Design review of an antibody Fv against a DUF4258 domain-containing protein

The target was a DUF4258 domain-containing protein from Nostocales: MFYRRIAQKDVKTVISYGEVIEENPDDTPYPSYLILDFIEGKPIHVVFSYDEATDIGYVVTAYIPDTNIWLDGFTARRQR

The starting Fv, with heavy and light chains each numbered sequentially, was: VH: EVQLVESGGGLVQPGGSLRLSCAASGFNLSIYYMHWVRQAPGKGLEWVASIRDIFGLKYYADSVKGRFTISADTSKNTAYLQMNSLRAEDTAVYYCARLQIYQGDYWGQGTLVTVSS VL: DIQMTQSPSSLSASVGDRVTITCRASQRVYNDWNVAWYQQKPGKAPKLLIYSATTLQSGVPSRFSGSRSGTDFTLTISSLQPEDFATYYCQQHDRSGTVTFGQGTKVEIK

This is the structural model for those sequences.
């Protein structure tokens, strides 16, 4: 699993300093956010779910974005 | 549509206090880094403070540390800049901004703070 | 903390000229890409032109471009237009969420 090969410290860094590039306000059980940053030049995506009522965030997944799916810069997907 | 609206600027005497507000719409303010940037008359842009409220992260320029406090109220989707011990050199237009590295940013129209006797 | 030294402080050029503005970072910026360029006209908020050092903001004319070589960052206007009269700023984000602007470059068109 690609997200299993990303250190927890790097996931925390991406969440803290990275950018929200997508919001999914209708996700259940909580709104989710796709966050991008580059750690040592490597792109990392983290999907972060946030429960505003309890102020608790959850890492749903973390991965290195696939260049076959994502355009350069890794903020937008390739068109079909 | 993302929008940022600053308010709370005005005329204040040196040593006084003022609180600026930045009301956000179209996004959840607490998830993003939000910034205050100021521009003194005829001068360049100067970053003042940043907050990422969800993680309690706050950063200040050296020129304002100990005098200014950035905060946010998630229930109002609003960021604040509490400015204490104001000095003449704090006179500026204050912008609220959502600055991003890998995507575009958003700026308010600014609010003027004048510190004068 | 990182200083952004912008040059020149001002310049005058004719319509159609190629204009180059540079910023030098005092040390490597976070992930080598965290530089933006802004245009500001009097009485208005800054307008983003370039982010991630080289990426053109949507709606910005293609005559604007950004480049990087080491700690040197460059904004180029390939063919200056009358509406390009403005002050230009470079900007970097630090990893900790802090931000630094260059001193600005005033561009006058003659």

Every structure and binding outcome described here came from computation, and none was measured.

The first design made two heavy-chain mutations, F to Q at position 55 and Q to P at position 103, and the result was a large predicted loss. Heavy F55 in CDR-H2 had rested against target I15, S16 and F48, whereas glutamine reached only S16, with a hydrogen bond. In CDR-H3, heavy Q103 had hydrogen-bonded to target E19 through its backbone. Proline, which has no backbone NH, lost that bond, and nearby heavy I101 lost its own. Either the reduced hydrophobic contact or the disturbed loop could have been responsible. The starting design remained the current lead.

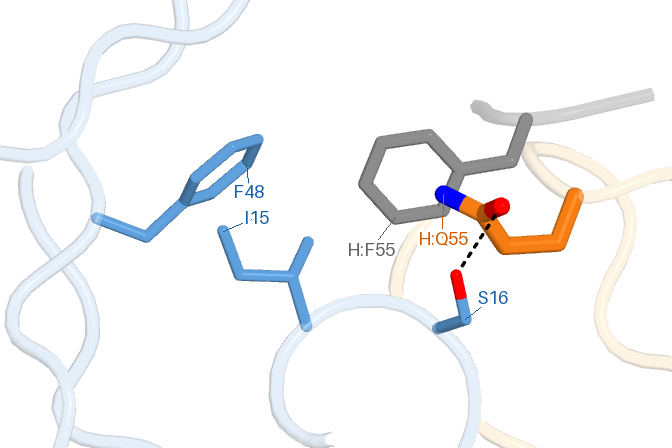
Heavy F to Q at position 55 is shown with target I15, S16 and F48, with the old side chain in gray, the new one in orange and target residues in blue. In every panel, a dashed line is a polar contact in that particular model; the description keeps to bonds found in a majority of the models.

Next, heavy CDR-H1 was changed from F to W at position 27, which left predicted binding about the same. The phenylalanine had only grazed target E23, and the larger tryptophan found no lasting contact. The position seemed peripheral, and the mutation was not kept.

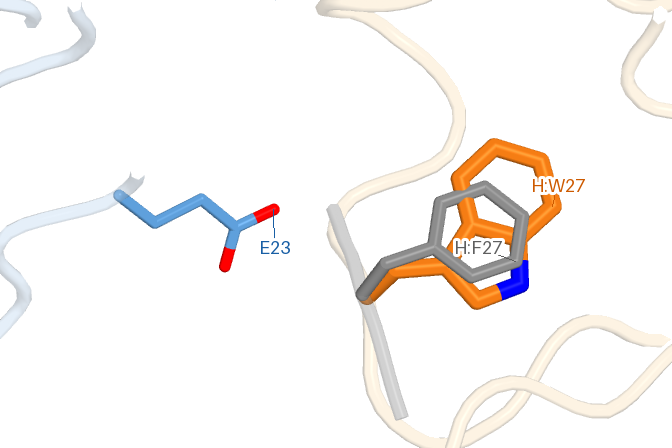
Heavy F to W at position 27 is shown near target E23.

Three heavy-chain mutations followed: Y to K at position 32, Y to R at position 33 and Y to S at position 102. Together they were computed to be unfavorable. Heavy K32 formed a salt bridge with target E23, and heavy R33 formed one with target E19. However, heavy Y102 had lain across target E19, L36 and F38, and with serine there the antibody sat in a shifted pose, the residue now meeting target I21 and T75. Heavy positions 101 and 102 both lost their backbone bonds to target E19. Matching charges apparently did not make up for displacing CDR-H3, and the design was dropped.

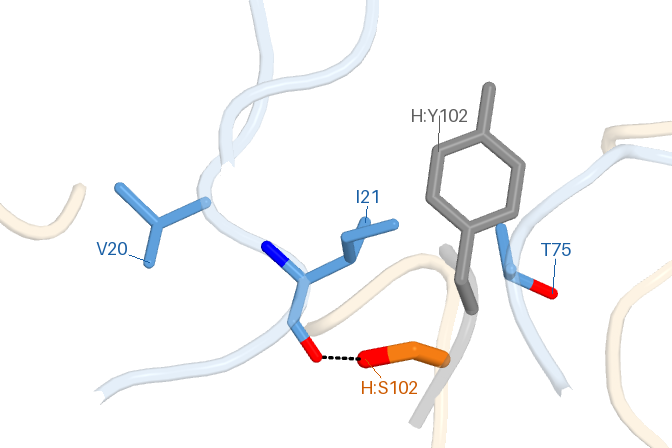
Heavy Y to S at position 102 is shown with target V20, I21 and T75, the old binder laid onto the new pose.

A single heavy-chain mutation, Q to T at position 103, gave a predicted gain. Threonine retained the backbone bond to target E19 and the contact with target I21, while adding a side-chain hydrogen bond to E19 and a contact with target T75. Its hydroxyl lies close to the main chain, which probably let side chain and backbone engage the same carboxylate. Elsewhere, light R95 gained a bond to the backbone of target F38, and heavy I31 lost touch with target Y50. This design became the current lead.

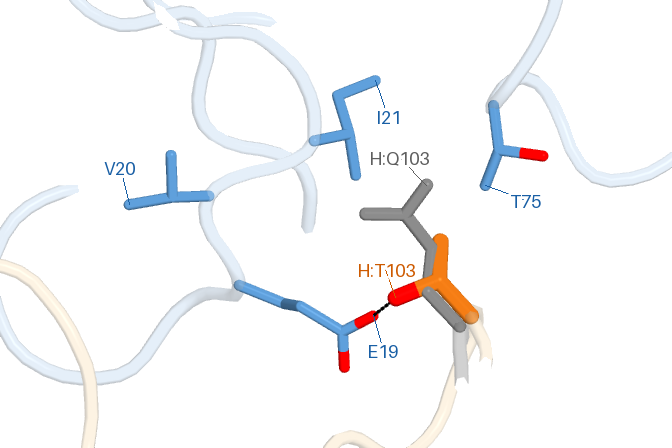
Heavy Q to T at position 103 is shown among target E19, V20, I21 and T75.

The next design combined heavy R to Y at position 52 with light W to N at position 33 and light R to S at position 95. It was computed to be strongly unfavorable. Heavy R52 had bonded to the backbone of target S16 and G18, and tyrosine bonded to that of target I15 instead. Light W33 had leaned on target F38, but asparagine made no stable contact. Light S95 still touched target Y17, yet lacked the arginine's salt bridge to target D37 and its reach to target T13 and F38. Losing the arginines, both long hydrogen-bond donors, was a plausible cause, although neither change was tested alone. The current lead stood.

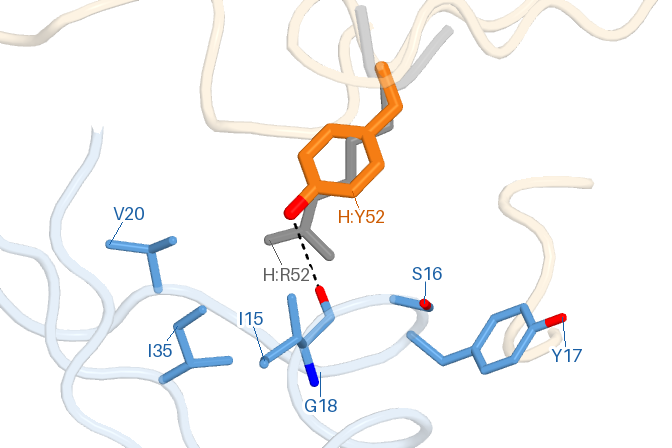
Heavy R to Y at position 52 is shown with target I15, S16, Y17, G18, V20 and I35.

Changing heavy Y to F at position 59 was computed to be roughly neutral. This CDR-H2 tyrosine had only brushed target Y17, and phenylalanine had no persistent contact. The hydroxyl appeared to contribute little, and the current lead kept its tyrosine.

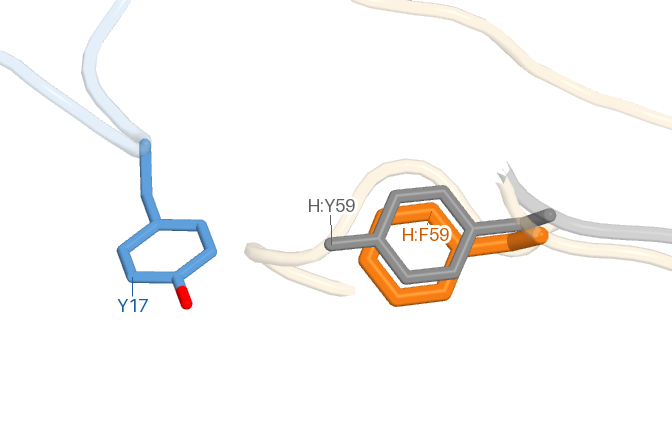
Heavy Y to F at position 59 is shown beside target Y17.

Heavy F to S at position 55, heavy T to Q at position 103 and light R to G at position 95 together produced a predicted loss. Like glutamine before it, heavy S55 made a hydrogen bond at target S16 but left target I15 and F48. The return to heavy Q103 removed the side-chain bond to target E19, and light G95 retained only a glancing contact with target Y17. Reversing the threonine mutation probably explained some of the loss, while the shares of the other mutations could not be separated. None was carried forward.

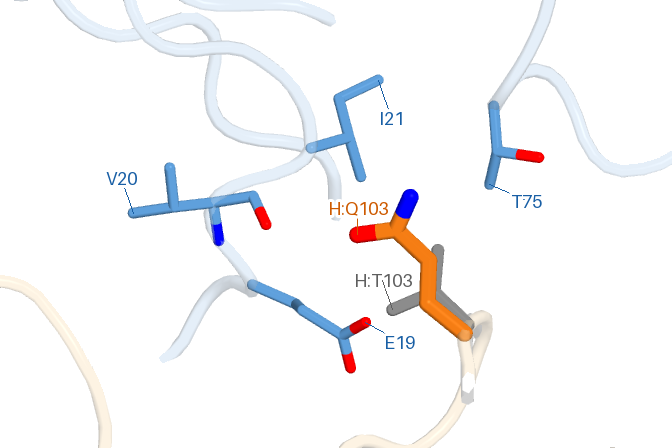
Heavy T to Q at position 103 is shown with target E19, V20, I21 and T75.

On its own, heavy T to F at position 103 was computed to be unfavorable. The ring still contacted target I21 and T75, but the residue no longer hydrogen-bonded to target E19 through either backbone or side chain. Light Y30 also lost its bond to target D37. This suggested that a compact polar fit mattered more here than added hydrophobic surface, and threonine stayed.

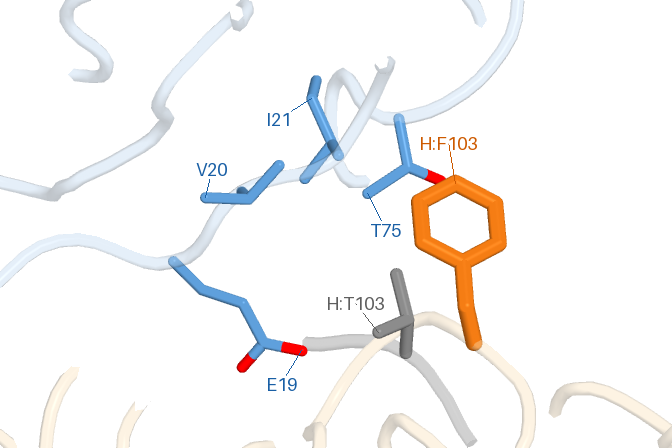
Heavy T to F at position 103 is shown with target E19, V20, I21 and T75.

Another heavy-chain design carried I to S at position 31, Y to L at position 102 and T to D at position 103. The predicted loss was large, and the antibody could not be placed reliably on the target, so its new contacts were unknown. In the current lead, heavy I31 had touched target V20 and Y33, while heavy Y102 and T103 had both held target E19. An aspartate beside that glutamate might have been repelled, and the other mutations reduced the surface available for packing, but these remained inferences. The design was set aside.

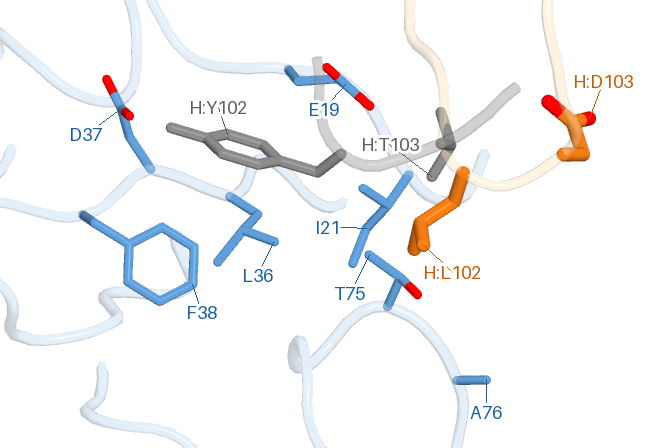
Heavy Y to L at position 102 and T to D at position 103 are laid onto the earlier design's pose, with target E19, I21, L36, D37, F38, T75 and A76.

Pairing heavy I to V at position 31 with heavy I to K at position 101 was computed to be favorable. Valine preserved the contacts with target V20 and Y33. Heavy I101 had offered only a backbone bond to target E19, and lysine kept this while adding a bond to the backbone of target Y17 and a salt bridge with target D37. Light R95 meanwhile lost its own bridge to that aspartate. The contacts pointed to lysine, a long cationic side chain in acidic surroundings, as the likelier contributor, though it was not isolated. Both mutations entered the current lead.

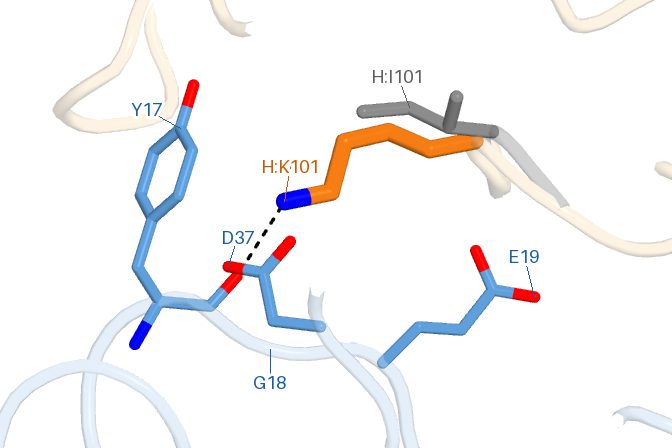
Heavy I to K at position 101 is shown with target Y17, G18, E19 and D37.

The heavy chain then received V to F at position 31 and Y to L at position 102, for a large predicted loss. Heavy F31 left target V20 and spread over target Y33, F48 and Y50. Heavy L102 still met target E19, L36 and F38 but no longer reached D37. Light Y30 and W33 also lost their packing against target D37 and F38, respectively. Leucine may have been a poor substitute for a flat ring, or phenylalanine too bulky in CDR-H1, but the contacts did not fully explain the size of the loss. Neither was kept.

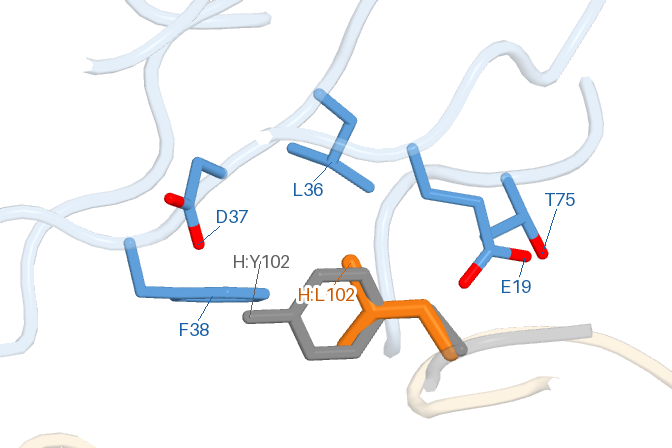
Heavy Y to L at position 102 is shown with target E19, L36, D37, F38 and T75.

A design with heavy V to T at position 31, heavy Y to F at position 32 and light Y to A at position 30 was computed to be unfavorable. Heavy T31 kept target Y33 but lost target V20, and heavy F32 kept its packing but could not hydrogen-bond to target E23. Light Y30 had touched target Y17 and bonded to target D37, and alanine did neither. Since each mutation removed something, any of them could have contributed. The current lead was unchanged.

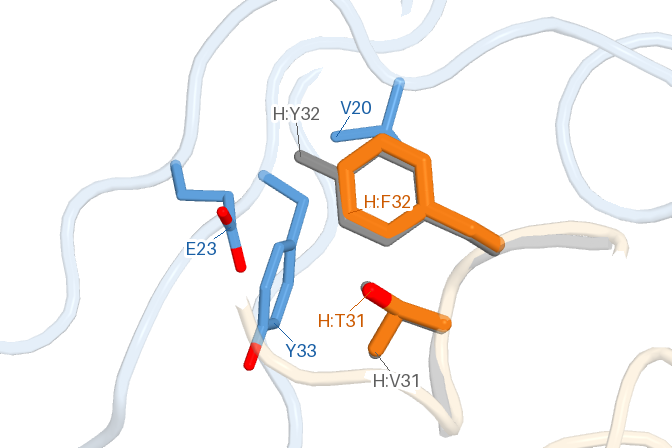
Heavy Y to F at position 32 and V to T at position 31 are shown with target V20, E23 and Y33.

Heavy Y to F at position 102 was tried with light Y to V at position 30 and light G to S at position 97, and the outcome was a predicted loss. Heavy F102 stayed against target E19, L36 and F38 but lost target D37. Light V30 made no lasting contact, while light S97, like the glycine, only skimmed target Y17. Withdrawing both tyrosines from target D37 at once may have been the cost. The design was not adopted.

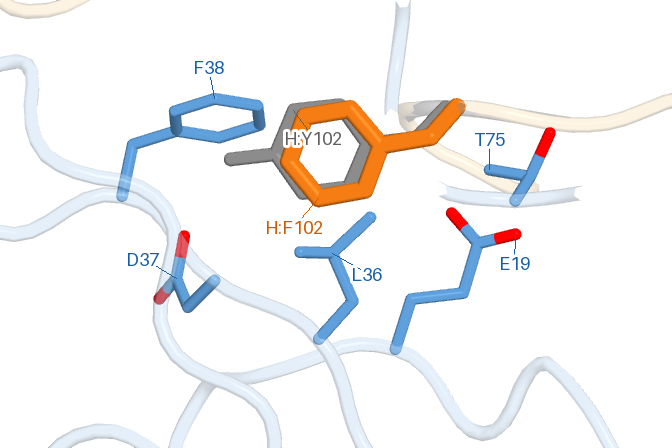
Heavy Y to F at position 102 is shown with target E19, L36, D37, F38 and T75.

Combining heavy Y to N at position 102 with light N to M at position 31 was computed to be unfavorable. Heavy N102 hydrogen-bonded to target E19 but gave up the ring's contacts with target L36, D37 and F38. Light M31 still touched target F38, without the asparagine's bonds to its backbone and to target D37. Light Y30 and R95 picked up polar contacts nearby, which apparently did not compensate. The current lead was retained.

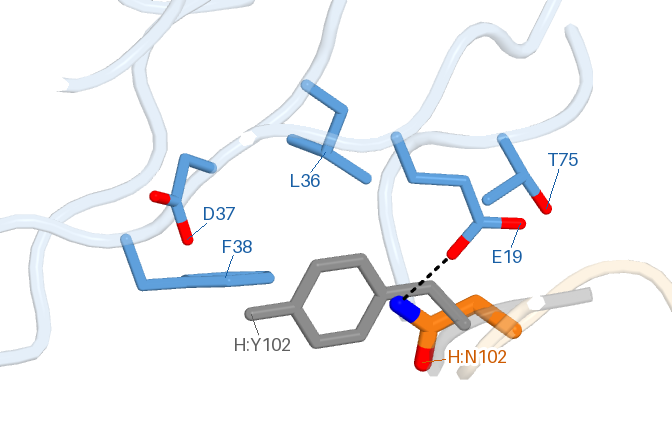
Heavy Y to N at position 102 is shown with target E19, L36, D37, F38 and T75.

The heavy-chain mutations S to R at position 30, Y to F at position 33 and Y to F at position 102 together yielded a predicted gain. Heavy S30 had made no stable contact, whereas arginine reached target D55 in a salt bridge. Heavy F33 stayed against target Y17 without the tyrosine's bond to the backbone of target S16. Heavy F102 lost its hydrogen bond to target D37 but this time, with light Y30 present, kept all its packing. The salt bridge to target D37 passed from heavy K101 back to light R95. The new charge pair was a plausible source of the gain, though not isolated, and the lost hydroxyls seemed dispensable in this setting. This design became the current lead.

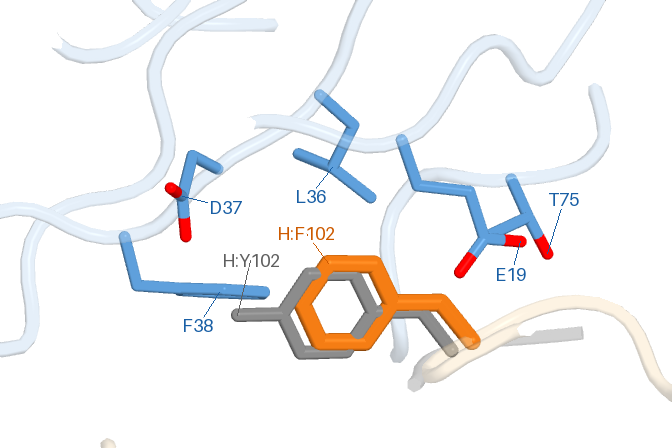
Heavy Y to F at position 102 is shown amid target E19, L36, D37, F38 and T75.

Heavy N to T at position 28 with light W to N at position 33 brought no clear predicted change. Heavy T28 kept the backbone bond to target E23 and traded side-chain bonds with target Y33 and E52 for one with E23. Light N33 again lost the contact with target F38, which suggested that this mutation had not been the main cause of the earlier large loss. Neither mutation was kept.

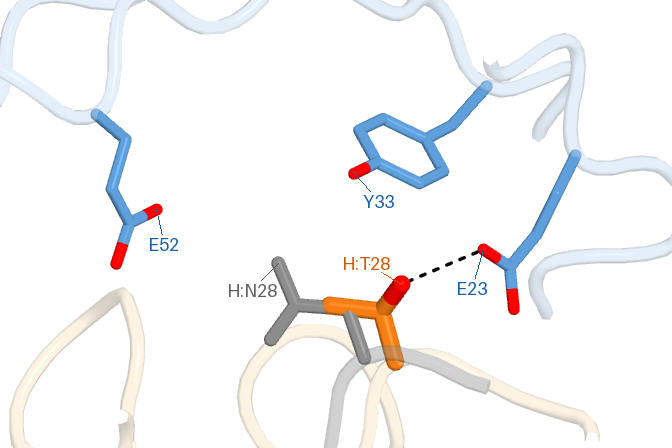
Heavy N to T at position 28 is shown with target E23, Y33 and E52.

The best design overall carried six heavy-chain mutations: S to R at position 30, I to V at position 31, Y to F at position 33, I to K at position 101, Y to F at position 102 and Q to T at position 103. It showed a large predicted gain over the start, with a confidently modelled interface.

Its sequence was: VH: EVQLVESGGGLVQPGGSLRLSCAASGFNLRVYFMHWVRQAPGKGLEWVASIRDIFGLKYYADSVKGRFTISADTSKNTAYLQMNSLRAEDTAVYYCARLQKFTGDYWGQGTLVTVSS VL: DIQMTQSPSSLSASVGDRVTITCRASQRVYNDWNVAWYQQKPGKAPKLLIYSATTLQSGVPSRFSGSRSGTDFTLTISSLQPEDFATYYCQQHDRSGTVTFGQGTKVEIK

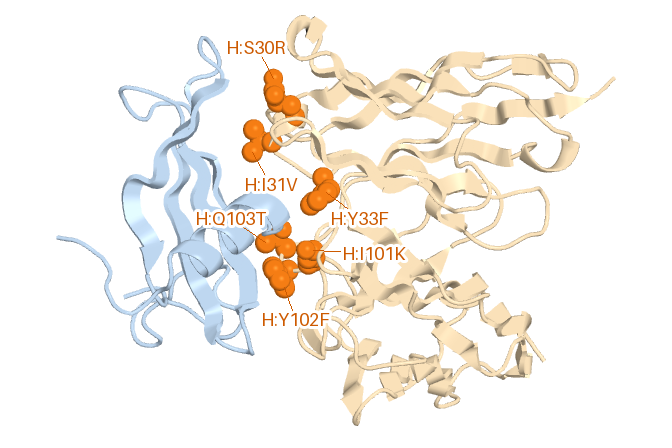
The whole final complex is shown with the target in pale blue, the binder in pale orange and the side chains that differ from the start as orange spheres.

The predictions favored a heavy CDR-H3 that held target E19 through the backbone of positions 101 to 103. Threonine at heavy 103 was the only gain traced to a single mutation. Lysine at heavy 101 accompanied another gain, and every lead had an aromatic ring at heavy 102 over target L36 and F38. Around this core, the favored design met target acids with donors or positive charge: heavy R30 at D55, heavy Y32 at E23, and light Y30 and R95 at D37. It also kept heavy R52 on the target backbone, heavy F55 against target I15 and F48, and a modest aliphatic side chain at heavy 31. Heavy positions 27, 28 and 59 and light 33 appeared tolerant of the mutations tried.

The predictions disfavored phenylalanine at heavy 103. On the weaker evidence of combined mutations, they also argued against proline or aspartate there, nonaromatic residues at heavy 102, polar residues at heavy 55, and shortening light Y30 or R95.